Q: The target is an ArsR family transcriptional regulator from Thermoprotei, possibly just one domain: MRVLGKVERLRILALLRRRPMYVSEIARMLGMPYPLVHLHLKAMERVGLVESRYEMVTGARPHVRRYYRARDFRIVITPDLIARLAGGEGGEG

The starting binder is an antibody Fv, numbered sequentially along each chain: VH: EVQLLESGGGLVQPGGSLRLSCAASGFTFSDAVMTWVRQAPGKGLEWVSSIYDAEYDAYYADSVKGRFTISRDNSKNTLYLQMNSLRAEDTAVYYCAKLGEGYTSLSGLDLWGRGTLVTVSS VL: DIQMTQSPSSLSASVGDRVTITCRASQSVSSALNWYQQKPGKAPKLLIYAASSLESGVPSRFSGSGSGTDFTLTISSLQPEDFATYYCQQSYSTSLTFGQGTKLEIK

Here is the predicted structure of the unmutated complex.
């Protein structure tokens, strides 16, 4: 799984196992640039590792916020899987 | 080919409105963080606005908040900037730019258009 | 917004000189700092991203260093085509603010 080959993505997933979070919270807690967190979350959402929801924040300045949560998934790491990942098979994950 | 092409600049009176467009090609537009950067004559670069997924995830420089609105139409691969209540200090070349994806980290603004001139004058 | 301050505002140098331009952020931007070159009448061109990573096609005489708040762009041996204006810009926050620019002129 090439998607899980980046440490930053694993750190984001670990946070999201605790509770759903906004992009700004993840960026702040990990000390990670906001655009970079956004990029990782989009990549992980594309393959179903996380999901997003919209929240209407009401009050003096109504606005919409997007938050993320980790989905339940299981990945079995085997020598065969490691060999496939090492062989450069992109996007199979 | 990978490119950005701005249009919609021109001469407008103070208090007027203008809408800029930026046509994108050669990359997955819907994945990109898109940005407007301006440069007044003889001056430096000034970040104006960036848009992530949609208008609810867009950000503006203090100098344009409440007057400018960034938007995107992913079905047309087009970025927009609606400029209202224009002032003389908004006179600038407006560039469309894309925030790039680096090898292991975020890249910078790695693709720029040629710019379109907006002149706000009586 | 994170303010970016470049130094110097302008600089005169000769071909072959080593040139150093600095950029200071008002708060930490980690390594999310980029450098651009702009020639008159042209759009800016990305030189360095992530503080020290060289953009594809950029000559190796350009290098970047620093993290946190203090950053440096270095040209090890100035060439005639390097006379331009240089900008730093941070990508740490949602606002992608630029430094005021450094104009590099031929002596």
């Amino acid at each position: 799984m090439r998607v899980l080959g980046k440490v930053e993505r694993l750190r984001i997933l670990a946070l999201l196992r605790r509770r759903p979070m906004y992009v700004s919270e993840i960026a702040r807690m990990l000390g990670m640039p906001y655009p970079l967190v956004h990029l990782h979350l989009k990549a992980m959402e594309r393959v179903g590792l996380v999901e997003s929801r919209y929240e209407m924040v009401t009050g003096a300045r109504p606005h919409v916020r997007r938050y993320y949560r980790a989905r339940d998934f299981r990945i079995v790491i085997t020598p065969d899987l490691i060999a496939r990942l090492a062989g450069g098979e992109g996007g199979e994950g | 080919e990978v490119q950005l092409l701005e249009s919609g600049g021109g001469l407008v009176q103070p208090g007027g409105s203008l809408r800029l467009s930026c046509a994108a090609s050669g990359f997955t537009f819907s994945d990109a963080v898109m940005t407007w950067v301006r440069q007044a004559p003889g001056k430096g670069l000034e970040w104006v606005s960036s848009i992530y997924d949609a208008e609810y995830d867009a950000y503006y420089a203090d100098s344009v908040k409440g007057r400018f609105t960034i938007s995107r139409d992913n079905s047309k691969n087009t970025l927009y900037l609606q400029m209202n209540s224009l002032r003389a200090e908004d006179t600038a070349v407006y560039y469309c730019a894309k925030l790039g994806e680096g090898y292991t980290s975020l890249s910078g603004l790695d693709l720029w258009g040629r710019g379109t001139l907006v002149t706000v004058s009586s | 917004d994170i303010q970016m301050t470049q130094s110097p505002s302008s600089l005169s140098a000769s071909v072959g000189d080593r040139v150093t331009i600095t950029c200071r952020a008002s708060q930490s931007v980690s390594s999310a700092l980029n450098w651009y070159q702009q020639k008159p009448g042209k759009a800016p061109k990305l030189l360095i991203y992530a503080a020290s990573s060289l953009e594809s096609g950029v000559p190796s005489r350009f290098s970047g260093s620093g993290s946190g708040t203090d950053f440096t762009l270095t040209i090890s041996s100035l060439q005639p085509e390097d006379f331009a204006t240089y900008y730093c810009q941070q990508s740490y926050s949602t606002s992608l603010t630029f430094g005021q620019g450094t104009k590099l002129e031929i002596k």

How does it sit?

A: The structures and outcomes here are all predictions, with no measurements behind them. The binder gathers around the target helix beginning at Tyr34. Heavy Tyr52, Leu99 and Leu106 meet target Pro35, while heavy Asp57 and Tyr59 hydrogen-bond to target Tyr34. Heavy Asp53 forms salt bridges with target Lys42 and Arg66, and light Ala32 and Tyr92 rest against target Pro33.

Q: Would heavy Leu99Tyr/Leu106Met alter how the starting design binds?

A: Yes, it is predicted to bind far more weakly. Both CDR-H3 leucines lie against target Pro35, with Leu106 also reaching target Leu36. The variant has no reliable placement, so its contacts cannot be read. A bulky ring or a more flexible chain may fit this hydrophobic patch poorly.

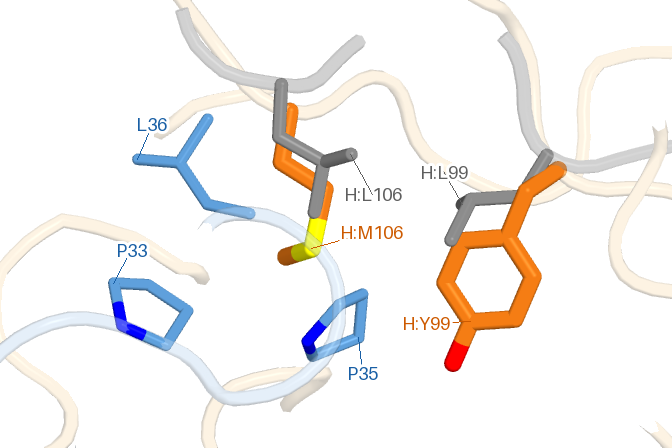
Heavy Leu99Tyr/Leu106Met beside target Pro33, Pro35 and Leu36, with old side chains gray, new ones orange and target residues blue. Throughout, dashed lines are the polar contacts of just the one model drawn; the text follows the consensus of the predictions, so the two can differ.

Q: How does heavy Tyr56Val/Leu99Gln compare with the starting design?

A: It is modelled as much weaker, with no dependable pose. Valine cannot reproduce the hydrogen bond from heavy Tyr56, in CDR-H2, to target Tyr54, and glutamine brings a polar group to the site facing target Pro35. Either could be responsible.

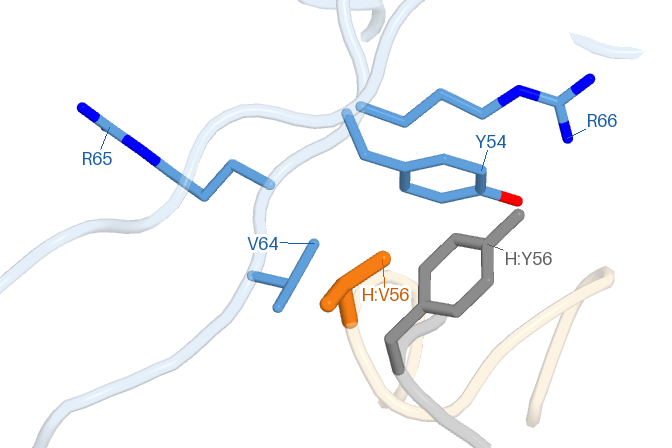
Heavy Tyr56Val with target Tyr54, Val64, Arg65 and Arg66.

Q: Would heavy Ala54Asp/Gly102Ala be preferred over the starting design?

A: Yes, it is predicted to bind better and becomes the current lead. Neither original residue holds a steady contact. Heavy Asp54 now hydrogen-bonds to target Tyr54, as heavy Tyr56 stops doing so. Heavy Asp53 gains a hydrogen bond to target His38, and heavy Tyr103 meets target Lys6. An acid plausibly suits this basic surface, though Ala102, still without steady contact, could help by stiffening CDR-H3.

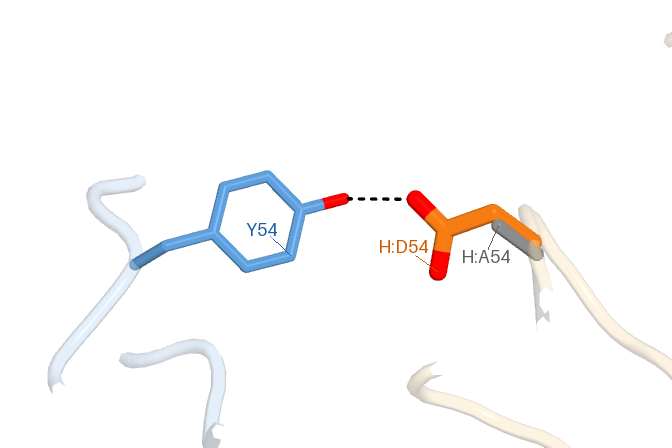
Heavy Ala54Asp with target Tyr54.

Q: Does heavy Asp53Gln/Asp54Phe favour binding or disfavour it?

A: The prediction strongly disfavours it. Gln53 still touches target His38 and Lys42, but lacks the aspartate's hydrogen bond and both salt bridges. Phe54 leans on target Arg66 instead of bonding to target Tyr54, and heavy Asp57 releases target Tyr34. Packing seems a poor substitute for charge pairing here.

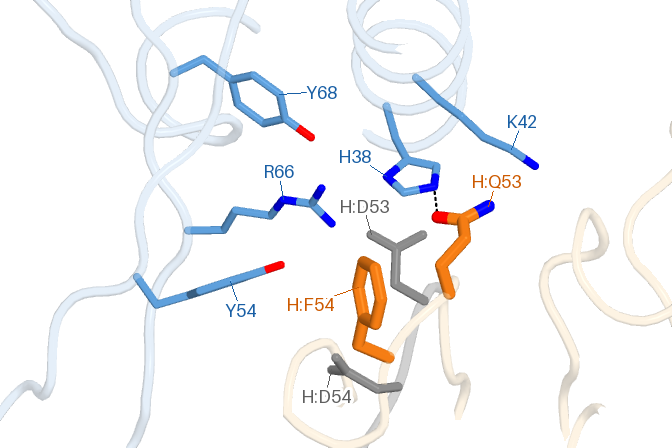
Heavy Asp53Gln/Asp54Phe with target His38, Lys42, Tyr54, Arg66 and Tyr68.

Q: Does heavy Tyr52Leu/Tyr56Arg make a better or a worse binder?

A: A far worse one, by prediction, and its position on the target is uncertain. In the lead, heavy Tyr52 lies against target Tyr34, Pro35 and His38, and heavy Tyr56 against target Tyr54 and Val64. Losing both rings probably costs packing, and arginine adds positive charge near a basic surface.

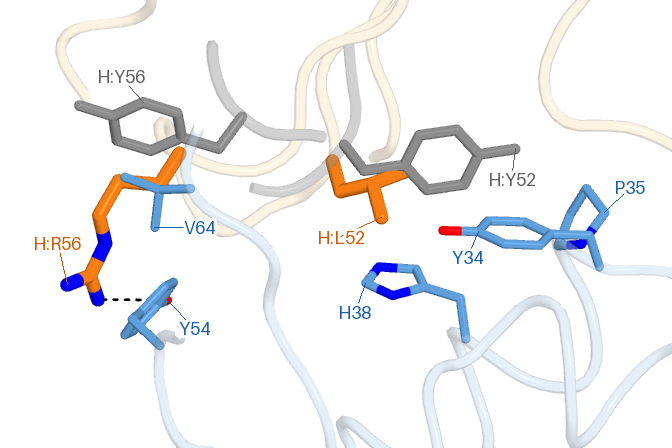
Heavy Tyr52Leu/Tyr56Arg with target Tyr34, Pro35, His38, Tyr54 and Val64.

Q: How does heavy Asp53Glu/Tyr56Arg look for binding?

A: Poor; modelled binding declines. Glu53 keeps the links to target His38 and Arg66 but touches target Lys42 without a salt bridge. Arg56 retains target Tyr54 and loses target Val64, while heavy Lys65 ends up near the like-charged target Arg61. The longer acid may be misaligned, or the added positive charge unwelcome.

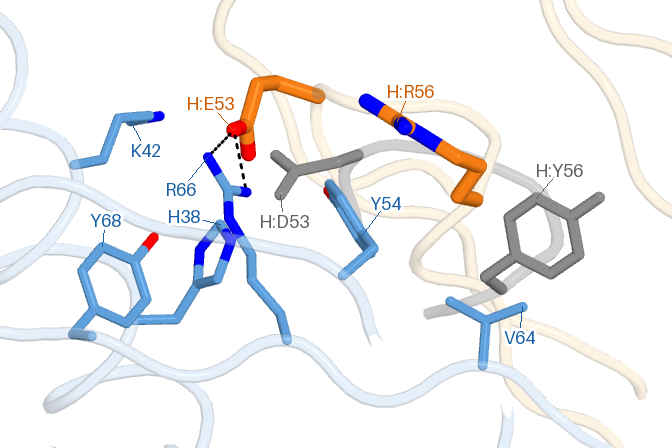
Heavy Asp53Glu/Tyr56Arg with target His38, Lys42, Tyr54, Val64, Arg66 and Tyr68.

Q: Would heavy Tyr52Trp bind any differently from the current lead?

A: Yes, it is expected to bind far more weakly, and no trustworthy pose emerges. This single change shows that being aromatic is not enough. The space among target Tyr34, Pro35 and His38 seems to suit tyrosine's particular shape.

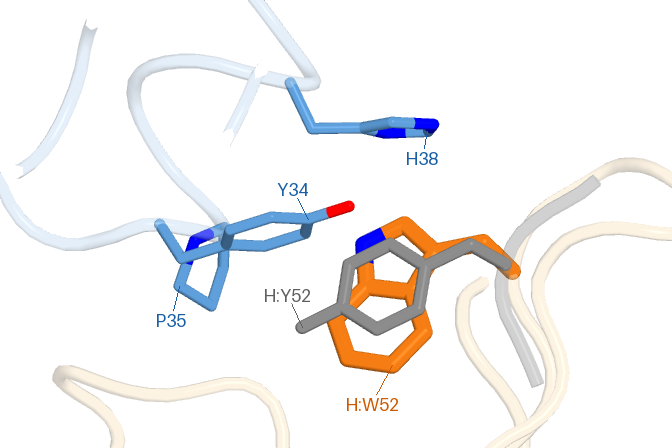
Heavy Tyr52Trp with target Tyr34, Pro35 and His38.

Q: How does heavy Tyr103Asn compare with the current lead?

A: It is predicted to bind more tightly and takes over as lead. At this CDR-H3 position, tyrosine's packing against target Lys6 gives way to a hydrogen bond involving backbone. A small polar residue may let the loop settle more comfortably beside the target's N-terminal region.

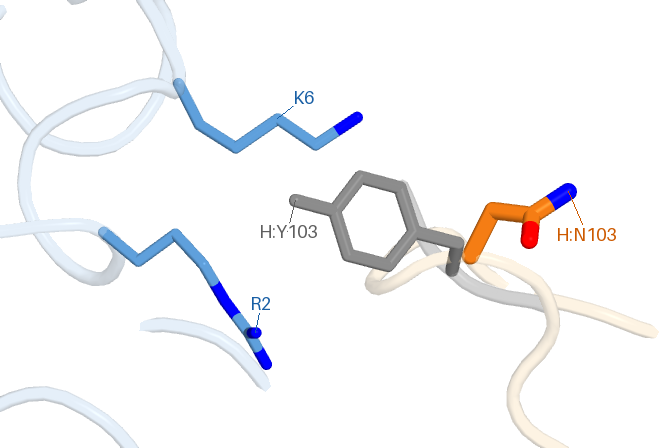
Heavy Tyr103Asn with target Arg2 and Lys6.

Q: Would heavy Asp57Leu with light Tyr92Leu be preferred?

A: No, the lead's predicted binding is much better, and the variant cannot be placed reliably. Heavy Asp57 hydrogen-bonds to target Tyr34. Light Tyr92, in CDR-L3, covers target Gly31, Met32 and Pro33, hydrogen-bonds to the Gly31 backbone, and pairs backbones with target Tyr34. Leucine can make neither side-chain bond, which may explain the loss.

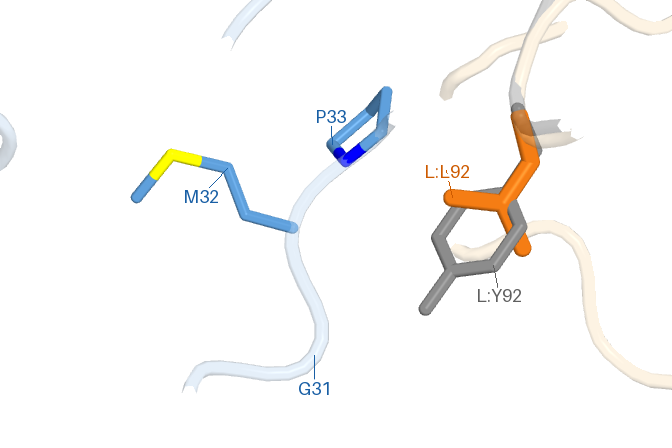
Light Tyr92Leu overlaid on the lead's pose, with target Gly31, Met32 and Pro33.

Q: Does light Tyr92Trp favour binding or disfavour it?

A: It disfavours modelled binding. Tryptophan covers the same target residues and keeps the backbone pairing with target Tyr34, but the hydrogen bond to target Gly31 disappears. That suggests tyrosine's hydroxyl contributes something a larger ring cannot replace.

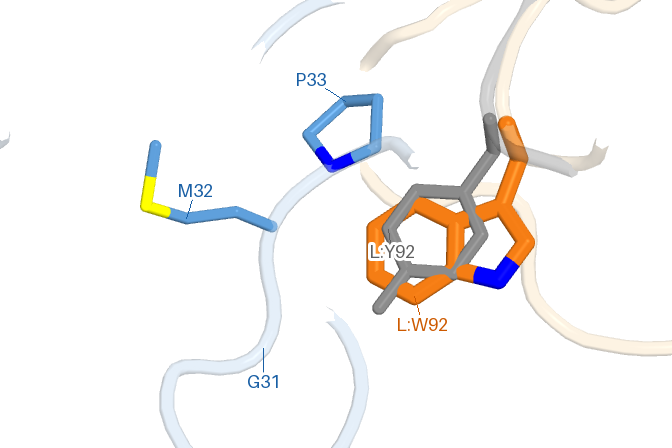
Light Tyr92Trp with target Gly31, Met32 and Pro33.

Q: Is the binder better or worse with heavy Asp54Asn/Asn103Asp?

A: Worse, according to the prediction. Asn54 keeps the hydrogen bond to target Tyr54 but loses the packing, and Asp103 keeps the backbone bond to target Lys6. These small differences explain little. Since net charge is unchanged, the location of an acid may matter.

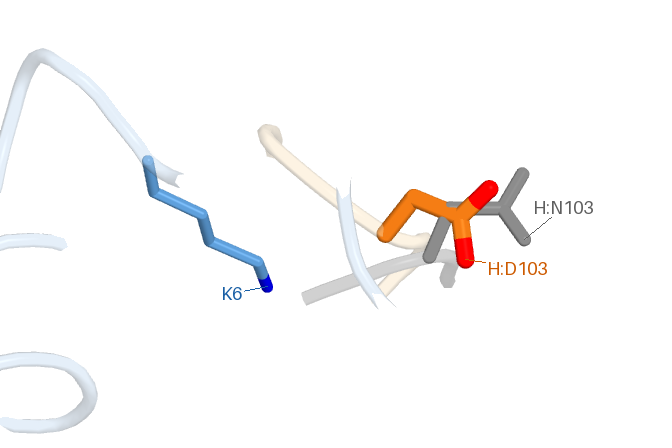
Heavy Asn103Asp with target Lys6.

Q: How does heavy Asp57Ala with light Ser91Leu look?

A: Poor; computed binding deteriorates. Ala57 gives up the hydrogen bond to target Tyr34. Light Leu91 presses against target Pro35, which the serine only grazes, but heavy Leu99 loses its own contact there. The design appears to swap one hydrophobic contact for another while sacrificing a polar one.

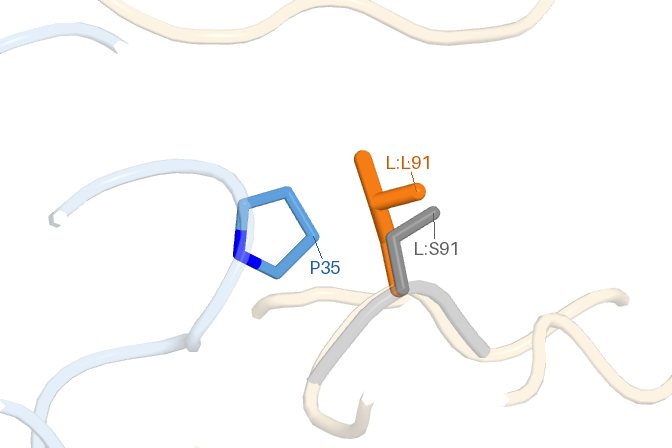
Light Ser91Leu with target Pro35.

Q: Would heavy Tyr52Arg/Asp53Asn bind any differently?

A: Yes, far more weakly in the prediction, with no settled pose. The ring beside target Tyr34, Pro35 and His38 becomes a flexible cation, and the acid pairing with target Lys42 and Arg66 becomes neutral. Shape and charge probably both suffer.

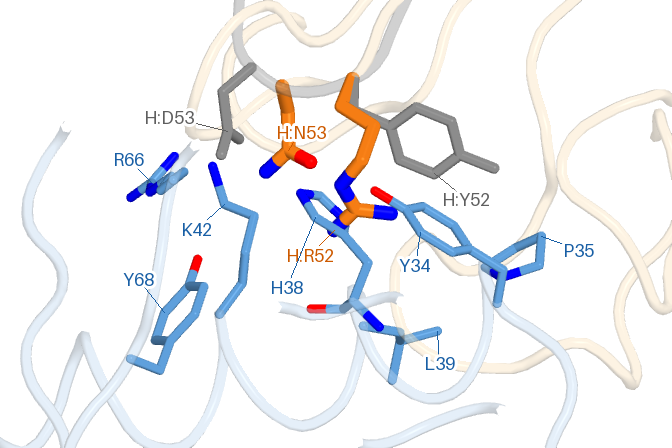
Heavy Tyr52Arg/Asp53Asn overlaid on the lead's pose, with target Tyr34, Pro35, His38, Leu39, Lys42, Arg66 and Tyr68.

Q: How does heavy Tyr52Leu with light Ala32Leu compare?

A: It is expected to bind much more weakly, and its placement is unresolved. Heavy Leu52 lacks the flat ring that meets target Tyr34 and His38, while light Leu32, in CDR-L1, may crowd target Pro33. The earlier heavy Tyr52 replacements cast suspicion on the first change without clearing the second.

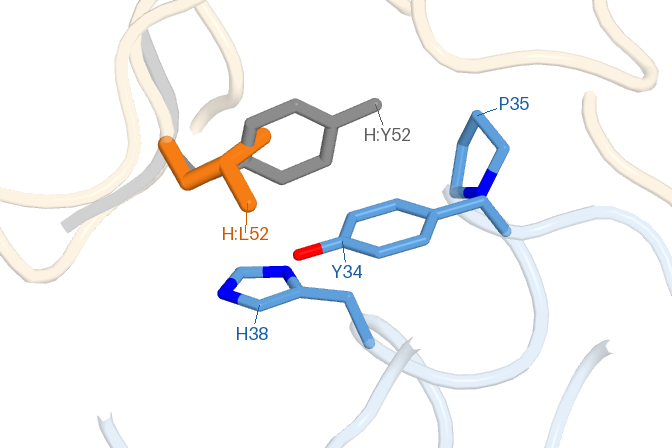
Heavy Tyr52Leu overlaid on the lead's pose, with target Tyr34, Pro35 and His38.

Q: Would light Ala32Pro be preferred over the current lead?

A: No; neither is predicted to bind appreciably better, so the lead stays. Proline rests against target Pro33 just as alanine does. Either compact, nonpolar side chain seems adequate.

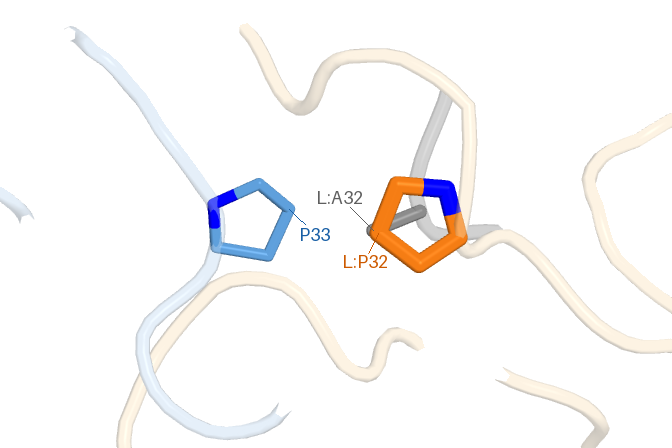
Light Ala32Pro with target Pro33.

Q: Does heavy Ser30Tyr/Thr104Asp favour binding or disfavour it?

A: It favours predicted binding, and this design becomes the lead. Thr104 hydrogen-bonds to target Lys6, whereas Asp104 lies against that lysine and forms a salt bridge with target Arg9. Tyr30, in CDR-H1, only brushes target Tyr54, where serine has no steady contact.

The pose also shifts. Heavy Asp31 trades its salt bridge to target Arg46 for ones to target Lys42 and Arg66, heavy Tyr52 leaves target Pro35, and heavy Asp54 loses its hydrogen bond to target Tyr54. Better charge pairing is a plausible cause, but neither change can be credited alone.

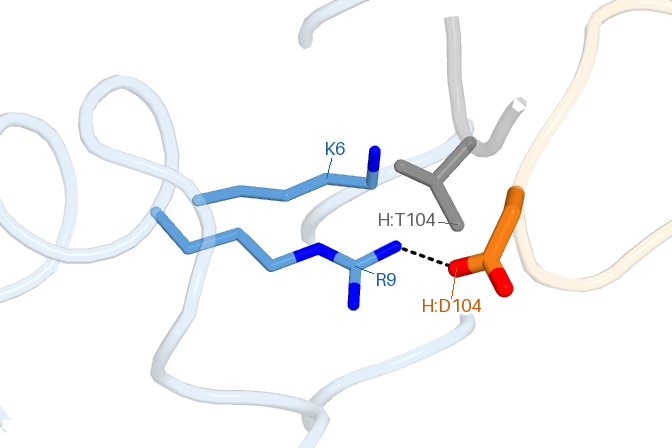
Heavy Thr104Asp with target Lys6 and Arg9.

Q: Does heavy Glu55Gln/Ser105Arg give a better or a worse binder?

A: A much worse one, as modelled. Position 55 has no steady contact either way, and position 105 only skims target Leu39. Elsewhere, heavy Asp53 gains a hydrogen bond to target Tyr68 but loses its salt bridge to target Lys42, and heavy Asp54 leaves target Arg65. Both changes make the binder more positive, which may unsettle its fit to this basic face.

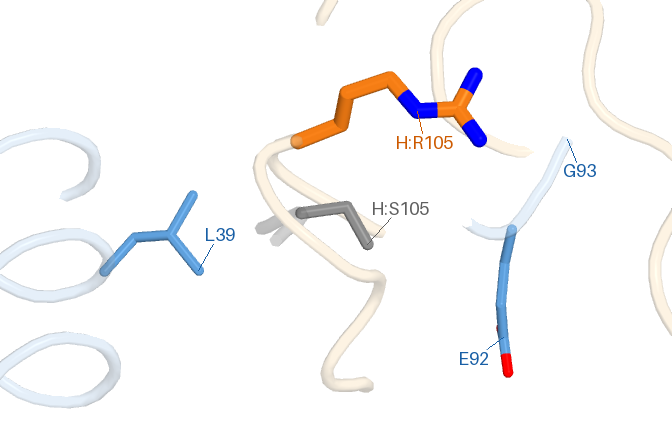
Heavy Ser105Arg with target Leu39, Glu92 and Gly93.

Q: Which design is best overall?

A: The one carrying heavy Ser30Tyr/Ala54Asp/Gly102Ala/Tyr103Asn/Thr104Asp, with the light chain unchanged. Its interface is confidently modelled, and it is predicted to bind far better than the start.

Its sequence is: VH: EVQLLESGGGLVQPGGSLRLSCAASGFTFYDAVMTWVRQAPGKGLEWVSSIYDDEYDAYYADSVKGRFTISRDNSKNTLYLQMNSLRAEDTAVYYCAKLGEANDSLSGLDLWGRGTLVTVSS VL: DIQMTQSPSSLSASVGDRVTITCRASQSVSSALNWYQQKPGKAPKLLIYAASSLESGVPSRFSGSGSGTDFTLTISSLQPEDFATYYCQQSYSTSLTFGQGTKLEIK

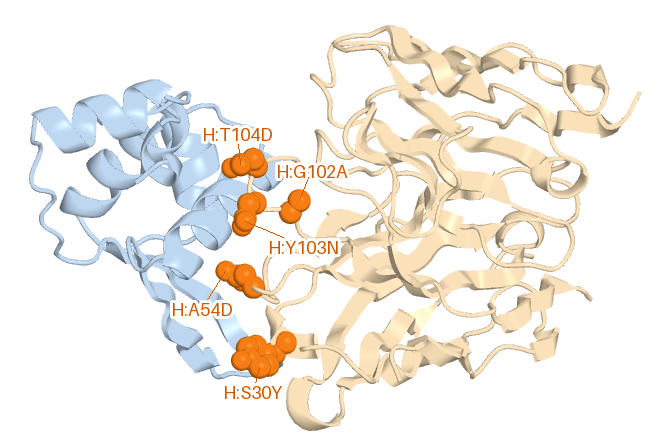
The whole final complex, with the target pale blue, the binder pale orange and side chains that differ from the start as orange spheres.

Q: What does this target want from a binder?

A: The predictions favour well-placed acids around a snug aromatic and hydrophobic centre. In the best design, heavy Asp31 and Asp53 pair with target Lys42 and Arg66, and heavy Asp54 and Asp57 with target Arg65. Heavy Glu101 pairs with target Arg46, and heavy Asp104 with target Arg9, beside a small polar residue at heavy 103.

At the centre, they favour tyrosine at heavy 52 against target Tyr34 and His38, and at light 92 against target Pro33. Heavy Asp57 supplies a hydrogen bond to target Tyr34, and light 32 accepts alanine or proline. Heavy Tyr56, Leu99 and Leu106 look worth keeping, though the evidence comes only from paired changes.

The predictions argue against tryptophan at heavy 52 or light 92, against neutralising the CDR-H2 acids, and against adding arginine opposite this already positive surface.